Study questions on a minibinder for a WXG100 family secretion target

The surface that the binder covers is a long helical face of the target: a greasy strip of leucine, valine, methionine and aromatic side chains, edged by acidic and basic residues. The target is a WXG100 family type VII secretion protein from Micromonospora. The binder is an 84-residue minibinder. Its structures and the effects of its mutations are calculated from models, not measured by experiment.

Target sequence: MATPYHADHATLRVAADRVRATHDDLGSELRRVGGAVDELAETWSGAGASKYQDLVRRWRHDVERLLEELHVMAEMLDRSAAGQQDSDEGELTALRRVVDALNPPPEAES
Starting binder sequence: SGPIARFLDSIRRLIKVLAKKVEEVQDDDDEDSEVLRRILYTVLKQLRRLLEQIKEETDMSEEDEEIIEELMEIIDELMEILAN

Computed backbone of the complex, before any changes:
């Protein structure tokens, strides 16, 4: 058991279960928060209300993308645990893109 | 107790889930734990931003503003754990 990156099937299955549980638990609670924000937004008025509603829509969209990437990651780990070697560059690239988009380099923002 | 109380309750529930997940990924050093840490950090950062915006736009009592500030402090602590 010398290398942590050559995990056996049982280790990959535990990782998939952890990612899936994270996806499910966060998804349930984030959707509940979204509903509560929708109720609050009905009380917003004035010139700033549409700006804040746009920010909430972007927040919801970003959260849904995060949840989709967790779903993809869980599926990738399940396939690896089952011995299916289809964890290709496309799935890893998609996960990397989500992480990069949510944490852009500071120079890119100036 | 109205829409603000339901919102604050939903945030408390989410933070409890986030805190549990932060604790779970802090115990592992593998690549999937690193990805989960980054995702959790991003969710926490966006949640903090959402709380600031809602506090600024929604008329609420000083008591409810204090609750939001306490929740943001908890979020900051969780982000610090993930950034270590």
């Amino acid at each position: 058991m010398a290398t942590p990156y050559h995990a056996d099937h049982a280790t990959l299955r535990v990782a998939a279960d952890r990612v899936r549980a994270t996806h499910d638990d966060l998804g349930s609670e984030l959707r509940r928060v979204g509903g509560a924000v929708d109720e609050l937004a009905e009380t917003w008025s004035g010139a700033g209300a549409s700006k804040y509603q746009d920010l909430v829509r972007r927040w919801r969209h970003d959260v849904e993308r995060l949840l989709e990437e967790l779903h993809v990651m869980a599926e990738m780990l399940d396939r690896s645990a089952a011995g299916q070697q289809d964890s290709d560059e496309g799935e890893l690239t998609a996960l990397r893109r989500v992480v990069d988009a949510l944490n852009p380099p500071p120079e890119a923002e100036s | 107790s109205g829409p603000i109380a339901r919102f604050l309750d939903s945030i408390r529930r989410l933070i409890k889930v986030l805190a549990k997940k932060v604790e779970e990924v802090q115990d592992d050093d593998d690549e999937d734990s690193e990805v989960l840490r980054r995702i959790l950090y991003t969710v926490l950062k966006q949640l903090r931003r959402l709380l600031e915006q809602i506090k600024e736009e929604t008329d609420m009592s000083e008591e409810d503003e204090e609750i939001i500030e306490e929740l943001m402090e908890i979020i900051d602590e969780l982000m610090e754990i993930l950034a270590n």

In the starting model, the binder's helix 1 sets Phe7, Ile11 and Leu14 against the greasy strip, while its Lys21 pairs with the target's Asp25. Helix 2 adds Leu36, Ile39, Leu50 and Ile54. This design is the first incumbent, and each round mutates the incumbent of the moment.

Round 1. How is the predicted thermodynamic favourability of binding affected by L50W, Q53M and E56L together, all in helix 2?
Result: It goes down, so the incumbent stays. Leu50 rests on the target's Trp59; Trp50 reaches Val37, Leu55 and Val56 as well, and its side chain hydrogen-bonds to the backbone of Leu55. Met53 keeps Gln53's contact with Leu55, and Leu56 has no lasting contact. The added contacts don't explain the loss.

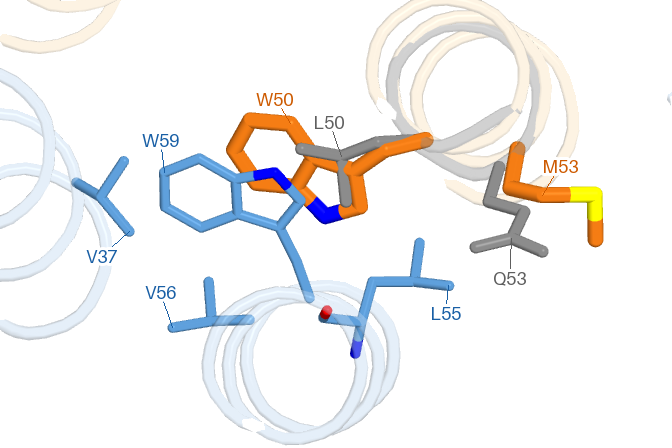
Close-up of L50W and Q53M with the target's Val37, Leu55, Val56 and Trp59; old side chains are gray, new ones orange and target residues blue, with the old binder laid onto the new pose. Dashes in these pictures mark polar contacts in a single prediction; the description keeps to bonds found in a majority of the models.

Round 2. Is L50E with E57M, both in helix 2, a predicted upgrade over the incumbent for binding?
Result: No, it's a large predicted downgrade, and the incumbent stays. Glu50 still touches the target's Trp59 but now sits near Asp62, while Met57 gains Trp44, Lys51 and Leu55 beside Tyr52. A likely reason is that Glu50 brings a negative charge to a greasy patch and close to another negative charge.

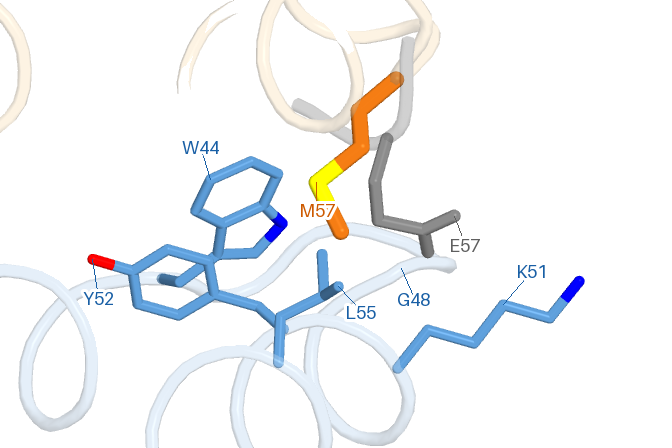
Close-up of E57M with the target's Trp44, Gly48, Lys51, Tyr52 and Leu55, the old binder laid onto the new pose.

Round 3. Say what F7Y in helix 1 and L50H in helix 2 do together to the modelled interaction with the target.
Result: They loosen it greatly, by prediction, and neither is kept. Phe7 lies against the target's Val37 and Leu40; Tyr7 trades Leu40 for Val33, Tyr52 and Val56. His50 touches Leu55, Val56 and Trp59. Contacts grow at both positions, so they don't explain the drop; perhaps the added polar groups suit this greasy surface poorly.

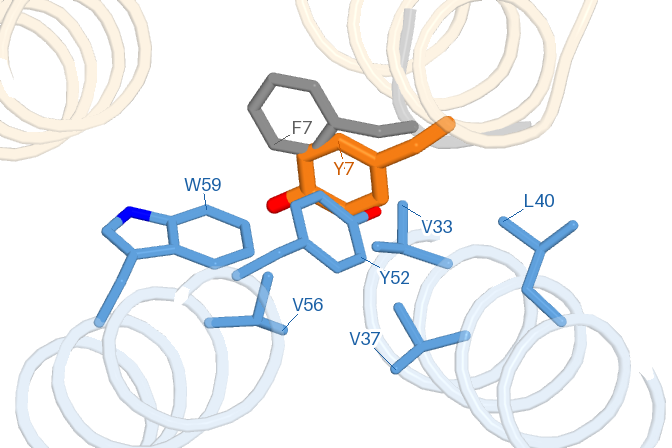
Close-up of F7Y with the target's Val33, Val37, Leu40, Tyr52, Val56 and Trp59, the old binder laid onto the new pose.

Round 4. How is the predicted favourability of binding affected by F7V and V17A, both in helix 1?
Result: It goes down, and the incumbent stays. Val7 holds on to the target's Val37 and Leu40 and adds Ala36. Ala17 loses Val17's contact with Asp25 and only grazes Glu29. Both new side chains are smaller, so they may fill the interface less well, though the two effects can't be separated.

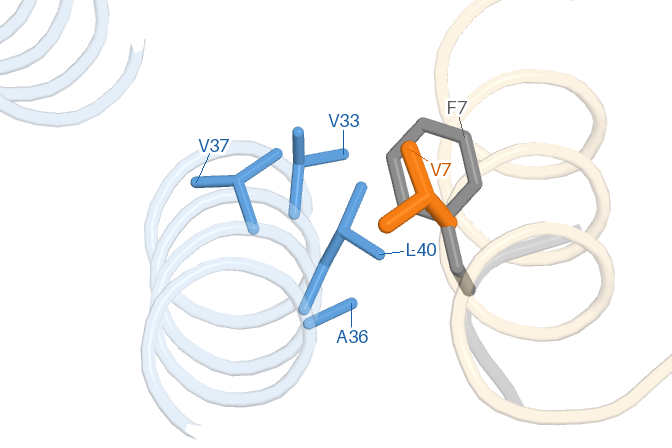
Close-up of F7V with the target's Val33, Ala36, Val37 and Leu40.

Round 5. Is the set D32V and L47T in helix 2 with M72L in helix 3 a predicted upgrade over the incumbent?
Result: Yes, it's a large predicted upgrade, and all three mutations carry forward. Asp32 touches the target's Ala15; Val32 also reaches Met73 and Leu77. Thr47 hydrogen-bonds to Trp59, which Leu47 hardly meets. Residue 72 has no lasting target contact before or after. Swapping a charge for a greasy side chain beside Met73 and Leu77 probably helps, but the three were not tested apart. Phe7 also resettles, leaving Leu40 for Val33, Tyr52 and Val56.

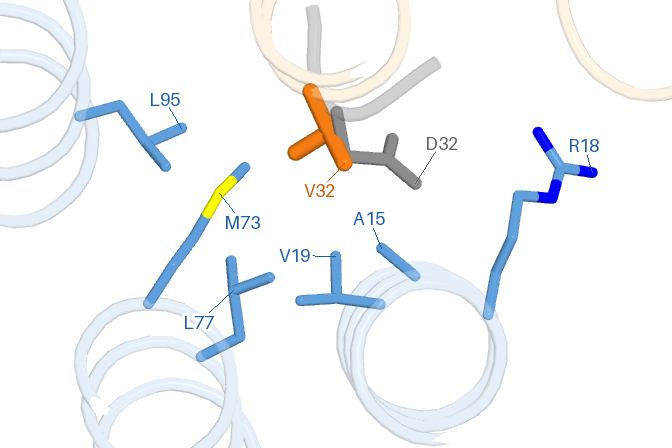
Close-up of D32V with the target's Ala15, Arg18, Val19, Met73, Leu77 and Leu95.

Round 6. Say what D28E, in the loop between helices 1 and 2, and E31D, in helix 2, do to the modelled interaction.
Result: Nothing notable; the interaction is predicted to hold, and the incumbent stays. Asp28 has a salt bridge to the target's Arg18 that Glu28 all but gives up, and Asp31 loses Glu31's salt bridge to Arg96. The binder's Asp30 now pairs with Arg18, which may make up for part of the loss.

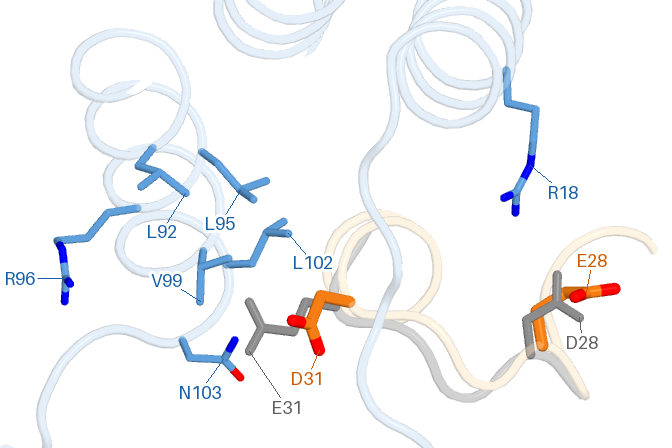
Close-up of E31D and D28E with the target's Arg18, Leu92, Leu95, Arg96, Val99, Leu102 and Asn103.

Round 7. How is the predicted favourability of binding affected by T42L and T47L, both in helix 2?
Result: It goes down, and neither is kept. Leu42 keeps the target's Leu66 and adds Leu102 and Asn103. Leu47 loses Thr47's hydrogen bond to Trp59, which is a plausible cause, though the pair was tested together. Phe7 also slips back from Val33, Tyr52 and Val56 to Leu40.

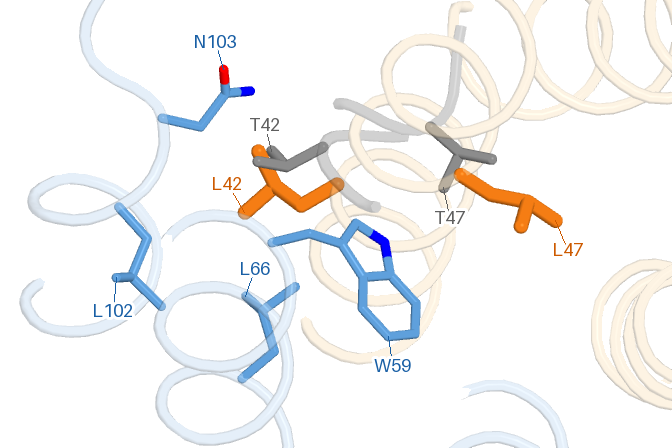
Close-up of T42L and T47L with the target's Trp59, Leu66, Leu102 and Asn103.

Round 8. Is L50K with Q53M, both in helix 2, a predicted upgrade over the incumbent?
Result: No, it's a large predicted downgrade, and the incumbent stays. Leu50 now covers the target's Leu55, Val56 and Trp59, but Lys50 keeps only Trp59. Met53 stays on Leu55, as Gln53 does. A charged side chain probably suits this greasy patch poorly.

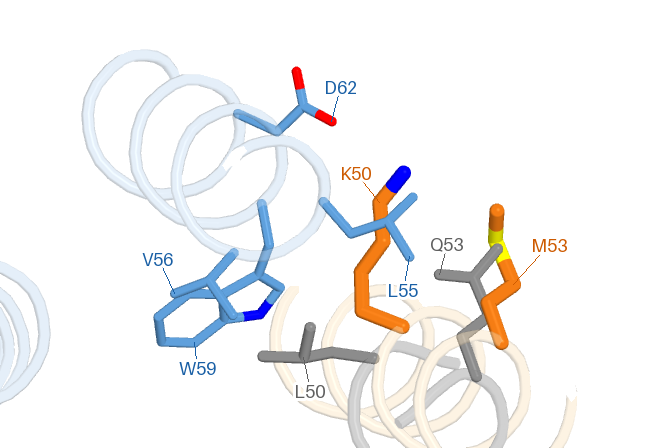
Close-up of L50K and Q53M with the target's Leu55, Val56, Trp59 and Asp62.

Round 9. Say what K21E in helix 1, with E31K and L50A in helix 2, does to the modelled interaction.
Result: The set loosens it greatly, by prediction, and none is kept. Lys21 has a salt bridge to the target's Asp25; Glu21 sits near that same acid, though it hydrogen-bonds to Thr22. Lys31 loses the salt bridge to Arg96, and Ala50 keeps only Trp59. Repulsion at Asp25 is a likely contributor, but the shares can't be divided.

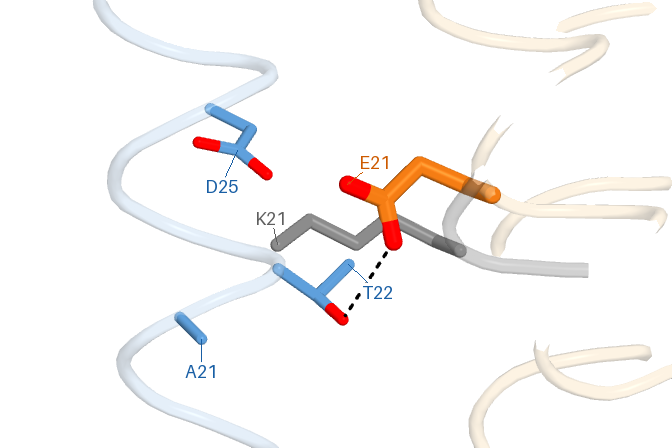
Close-up of K21E with the target's Ala21, Thr22 and Asp25.

Round 10. How is the predicted favourability of binding affected by R38A, K45A and Q53Y, all in helix 2?
Result: It is essentially unaffected, and the incumbent stays. Tyr53 adds the target's Trp44, Lys51 and Tyr52 to Leu55, and its side chain hydrogen-bonds to the backbone of Gly48 and Tyr52. Residue 38 makes only slight contact either way, and residue 45 none. Phe7 slips back to Leu40 as in round 7. The contacts don't show why so much new touching brings no gain.

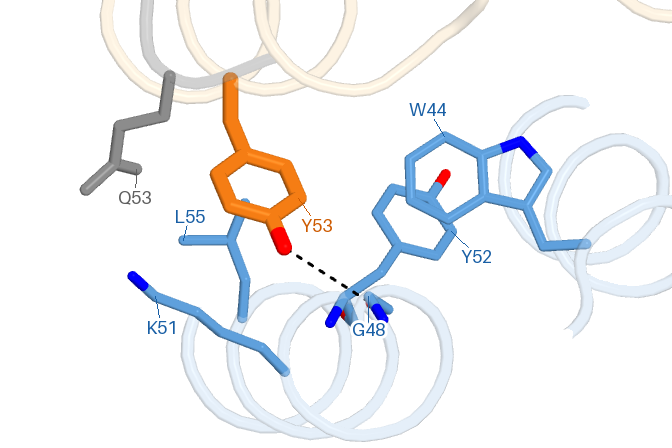
Close-up of Q53Y with the target's Trp44, Gly48, Lys51, Tyr52 and Leu55.

Round 11. Is the set F7L and V17L in helix 1 with E57D in helix 2 a predicted upgrade over the incumbent?
Result: No, it's a predicted downgrade, and the incumbent stays. Leu7 meets the target's Ala36 and Val37 but loses Val33, Tyr52 and Val56. Leu17 adds Leu26 to Asp25 and Glu29. Asp57 leaves Lys51 for Trp44. Losing Phe7's broad aromatic face may matter most, but this set can't prove it.

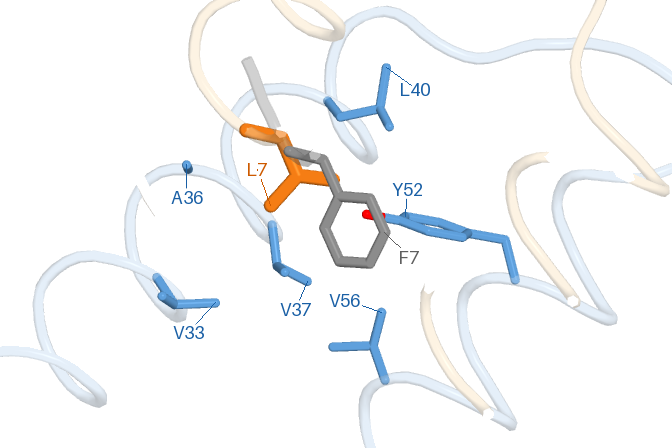
Close-up of F7L with the target's Val33, Ala36, Val37, Leu40, Tyr52 and Val56.

Round 12. Say what T42I, K45N and L50Y, all in helix 2, do to the modelled interaction.
Result: They loosen it greatly, by prediction, and none is kept. Tyr50 keeps the target's Leu55 and Trp59 but loses Val56. Ile42 adds Leu102 to Leu66, and residue 45 touches nothing before or after. Tyrosine's bulk and polar group may fit poorly where Leu50 sits.

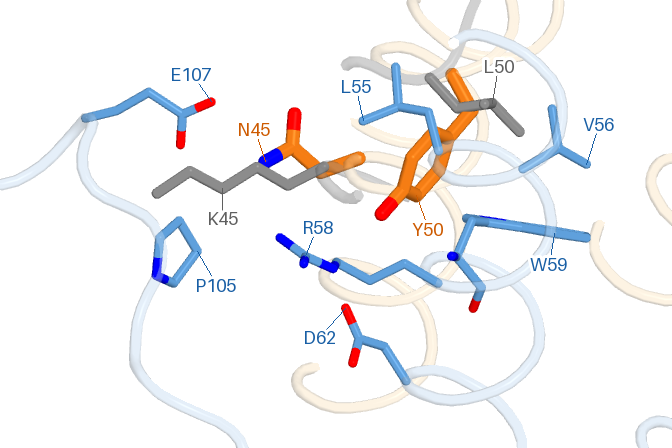
Close-up of L50Y and K45N with the target's Leu55, Val56, Arg58, Trp59, Asp62, Pro105 and Glu107.

Round 13. How is the predicted favourability of binding affected by P3D near the start of the chain, L18I in helix 1 and D28W in the loop?
Result: It is essentially unaffected, and the incumbent stays. Asp3 nearly loses the target's Leu40, while Ile18 keeps Leu26. Trp28 lies against Arg18 in place of Asp28's salt bridge, and the binder's Asp30 takes up that pairing, which may soften the change.

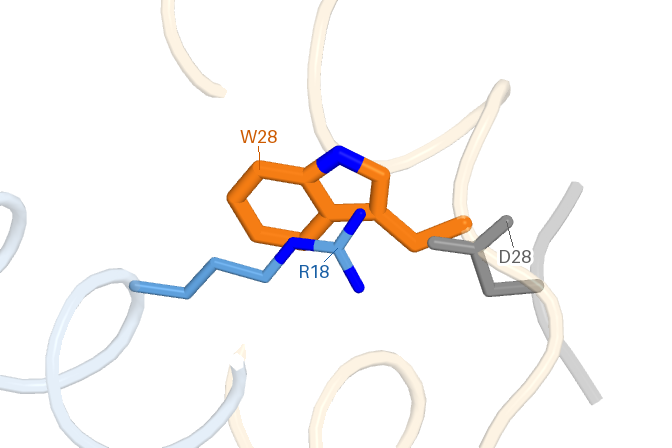
Close-up of D28W with the target's Arg18.

Round 14. Is L14R in helix 1 with E31K in helix 2 a predicted upgrade over the incumbent?
Result: No, it's a sideways move by prediction, and the incumbent stays. Arg14 gives up the target's Trp59 for a salt bridge to Glu29, but it also sits near Arg32. Lys31 loses the salt bridge to Arg96. The binder shifts its pose, so attraction and repulsion at Arg14 are at best part of the balance.

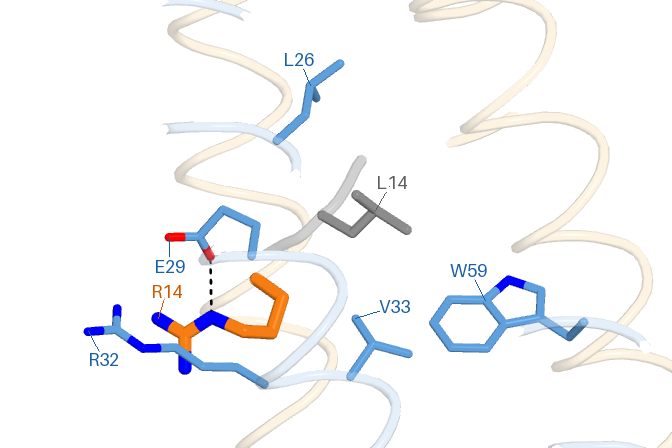
Close-up of L14R with the target's Leu26, Glu29, Arg32, Val33 and Trp59.

Round 15. Say what V17T in helix 1 and V43I in helix 2 do to the modelled interaction.
Result: They tighten it, by prediction, and both carry forward. Thr17 keeps the target's Asp25 and Glu29 and adds Leu26. Ile43 settles on Leu66, which Val43 only brushes; its larger greasy side chain may help there. The two were not tested apart.

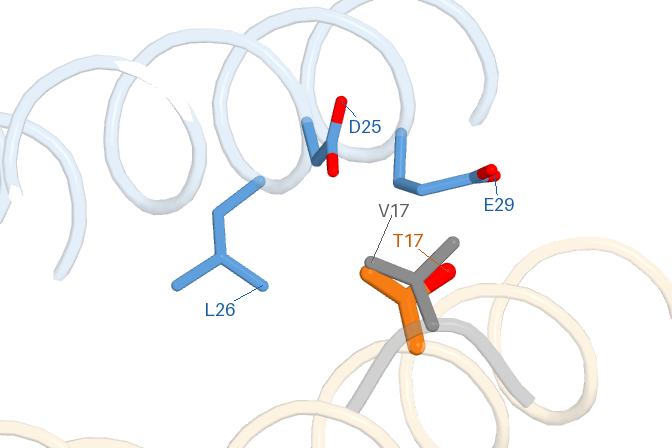
Close-up of V17T with the target's Asp25, Leu26 and Glu29.

Round 16. How is the predicted favourability of binding affected by T17H in helix 1 and R49H in helix 2?
Result: It goes down, and the incumbent stays. His17 keeps the target's Glu29 but loses Asp25 and Leu26, perhaps because the bulkier ring fits less well. Residue 49 has no lasting target contact in either form.

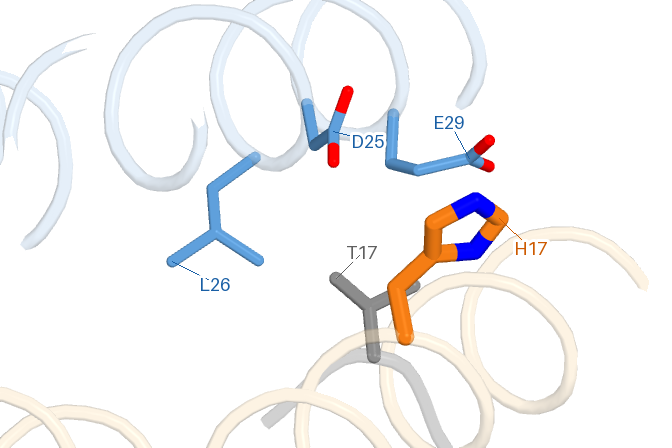
Close-up of T17H with the target's Asp25, Leu26 and Glu29.

The best design overall is therefore the incumbent from round 15, which carries V17T, D32V, V43I, L47T and M72L. It is predicted to bind far better than the start; whether it binds in reality is unknown.

Final binder sequence: SGPIARFLDSIRRLIKTLAKKVEEVQDDDDEVSEVLRRILYTILKQTRRLLEQIKEETDMSEEDEEIIEELLEIIDELMEILAN

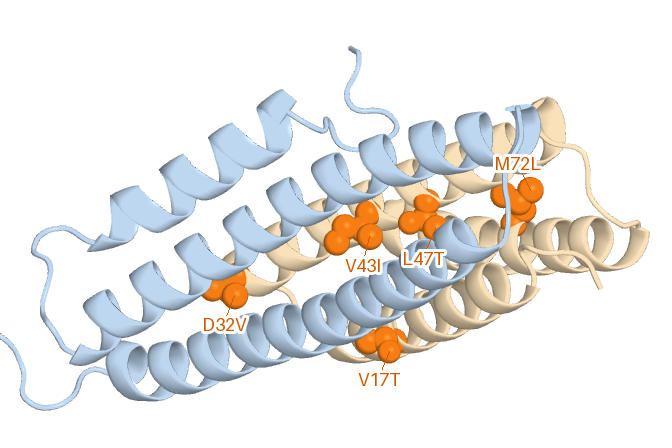
The whole final complex, target pale blue and binder pale orange, with the side chains that differ from the start as orange spheres.

What does this target want from a binder? The predictions favor leucine at position 50, over the target's Leu55, Val56 and Trp59: Trp, Glu, His, Lys, Ala and Tyr all came out worse there, though always with partner mutations. They favor phenylalanine at position 7, against Val33, Val37, Tyr52 and Val56; Tyr, Val and Leu fared worse, again in company. Position 32 appears to want a greasy side chain near Met73 and Leu77, and position 43 one that reaches Leu66. Threonine looks suited to position 47, by Trp59, and to position 17, by Asp25, Leu26 and Glu29. Lysine at 21 matches Asp25, so an acid there is best avoided. The salt bridges from Asp28 and Glu31 look more replaceable, since some sets without them held level. Above all, extra contacts are not enough: Trp50 and Tyr53 both gained them without a predicted gain in binding.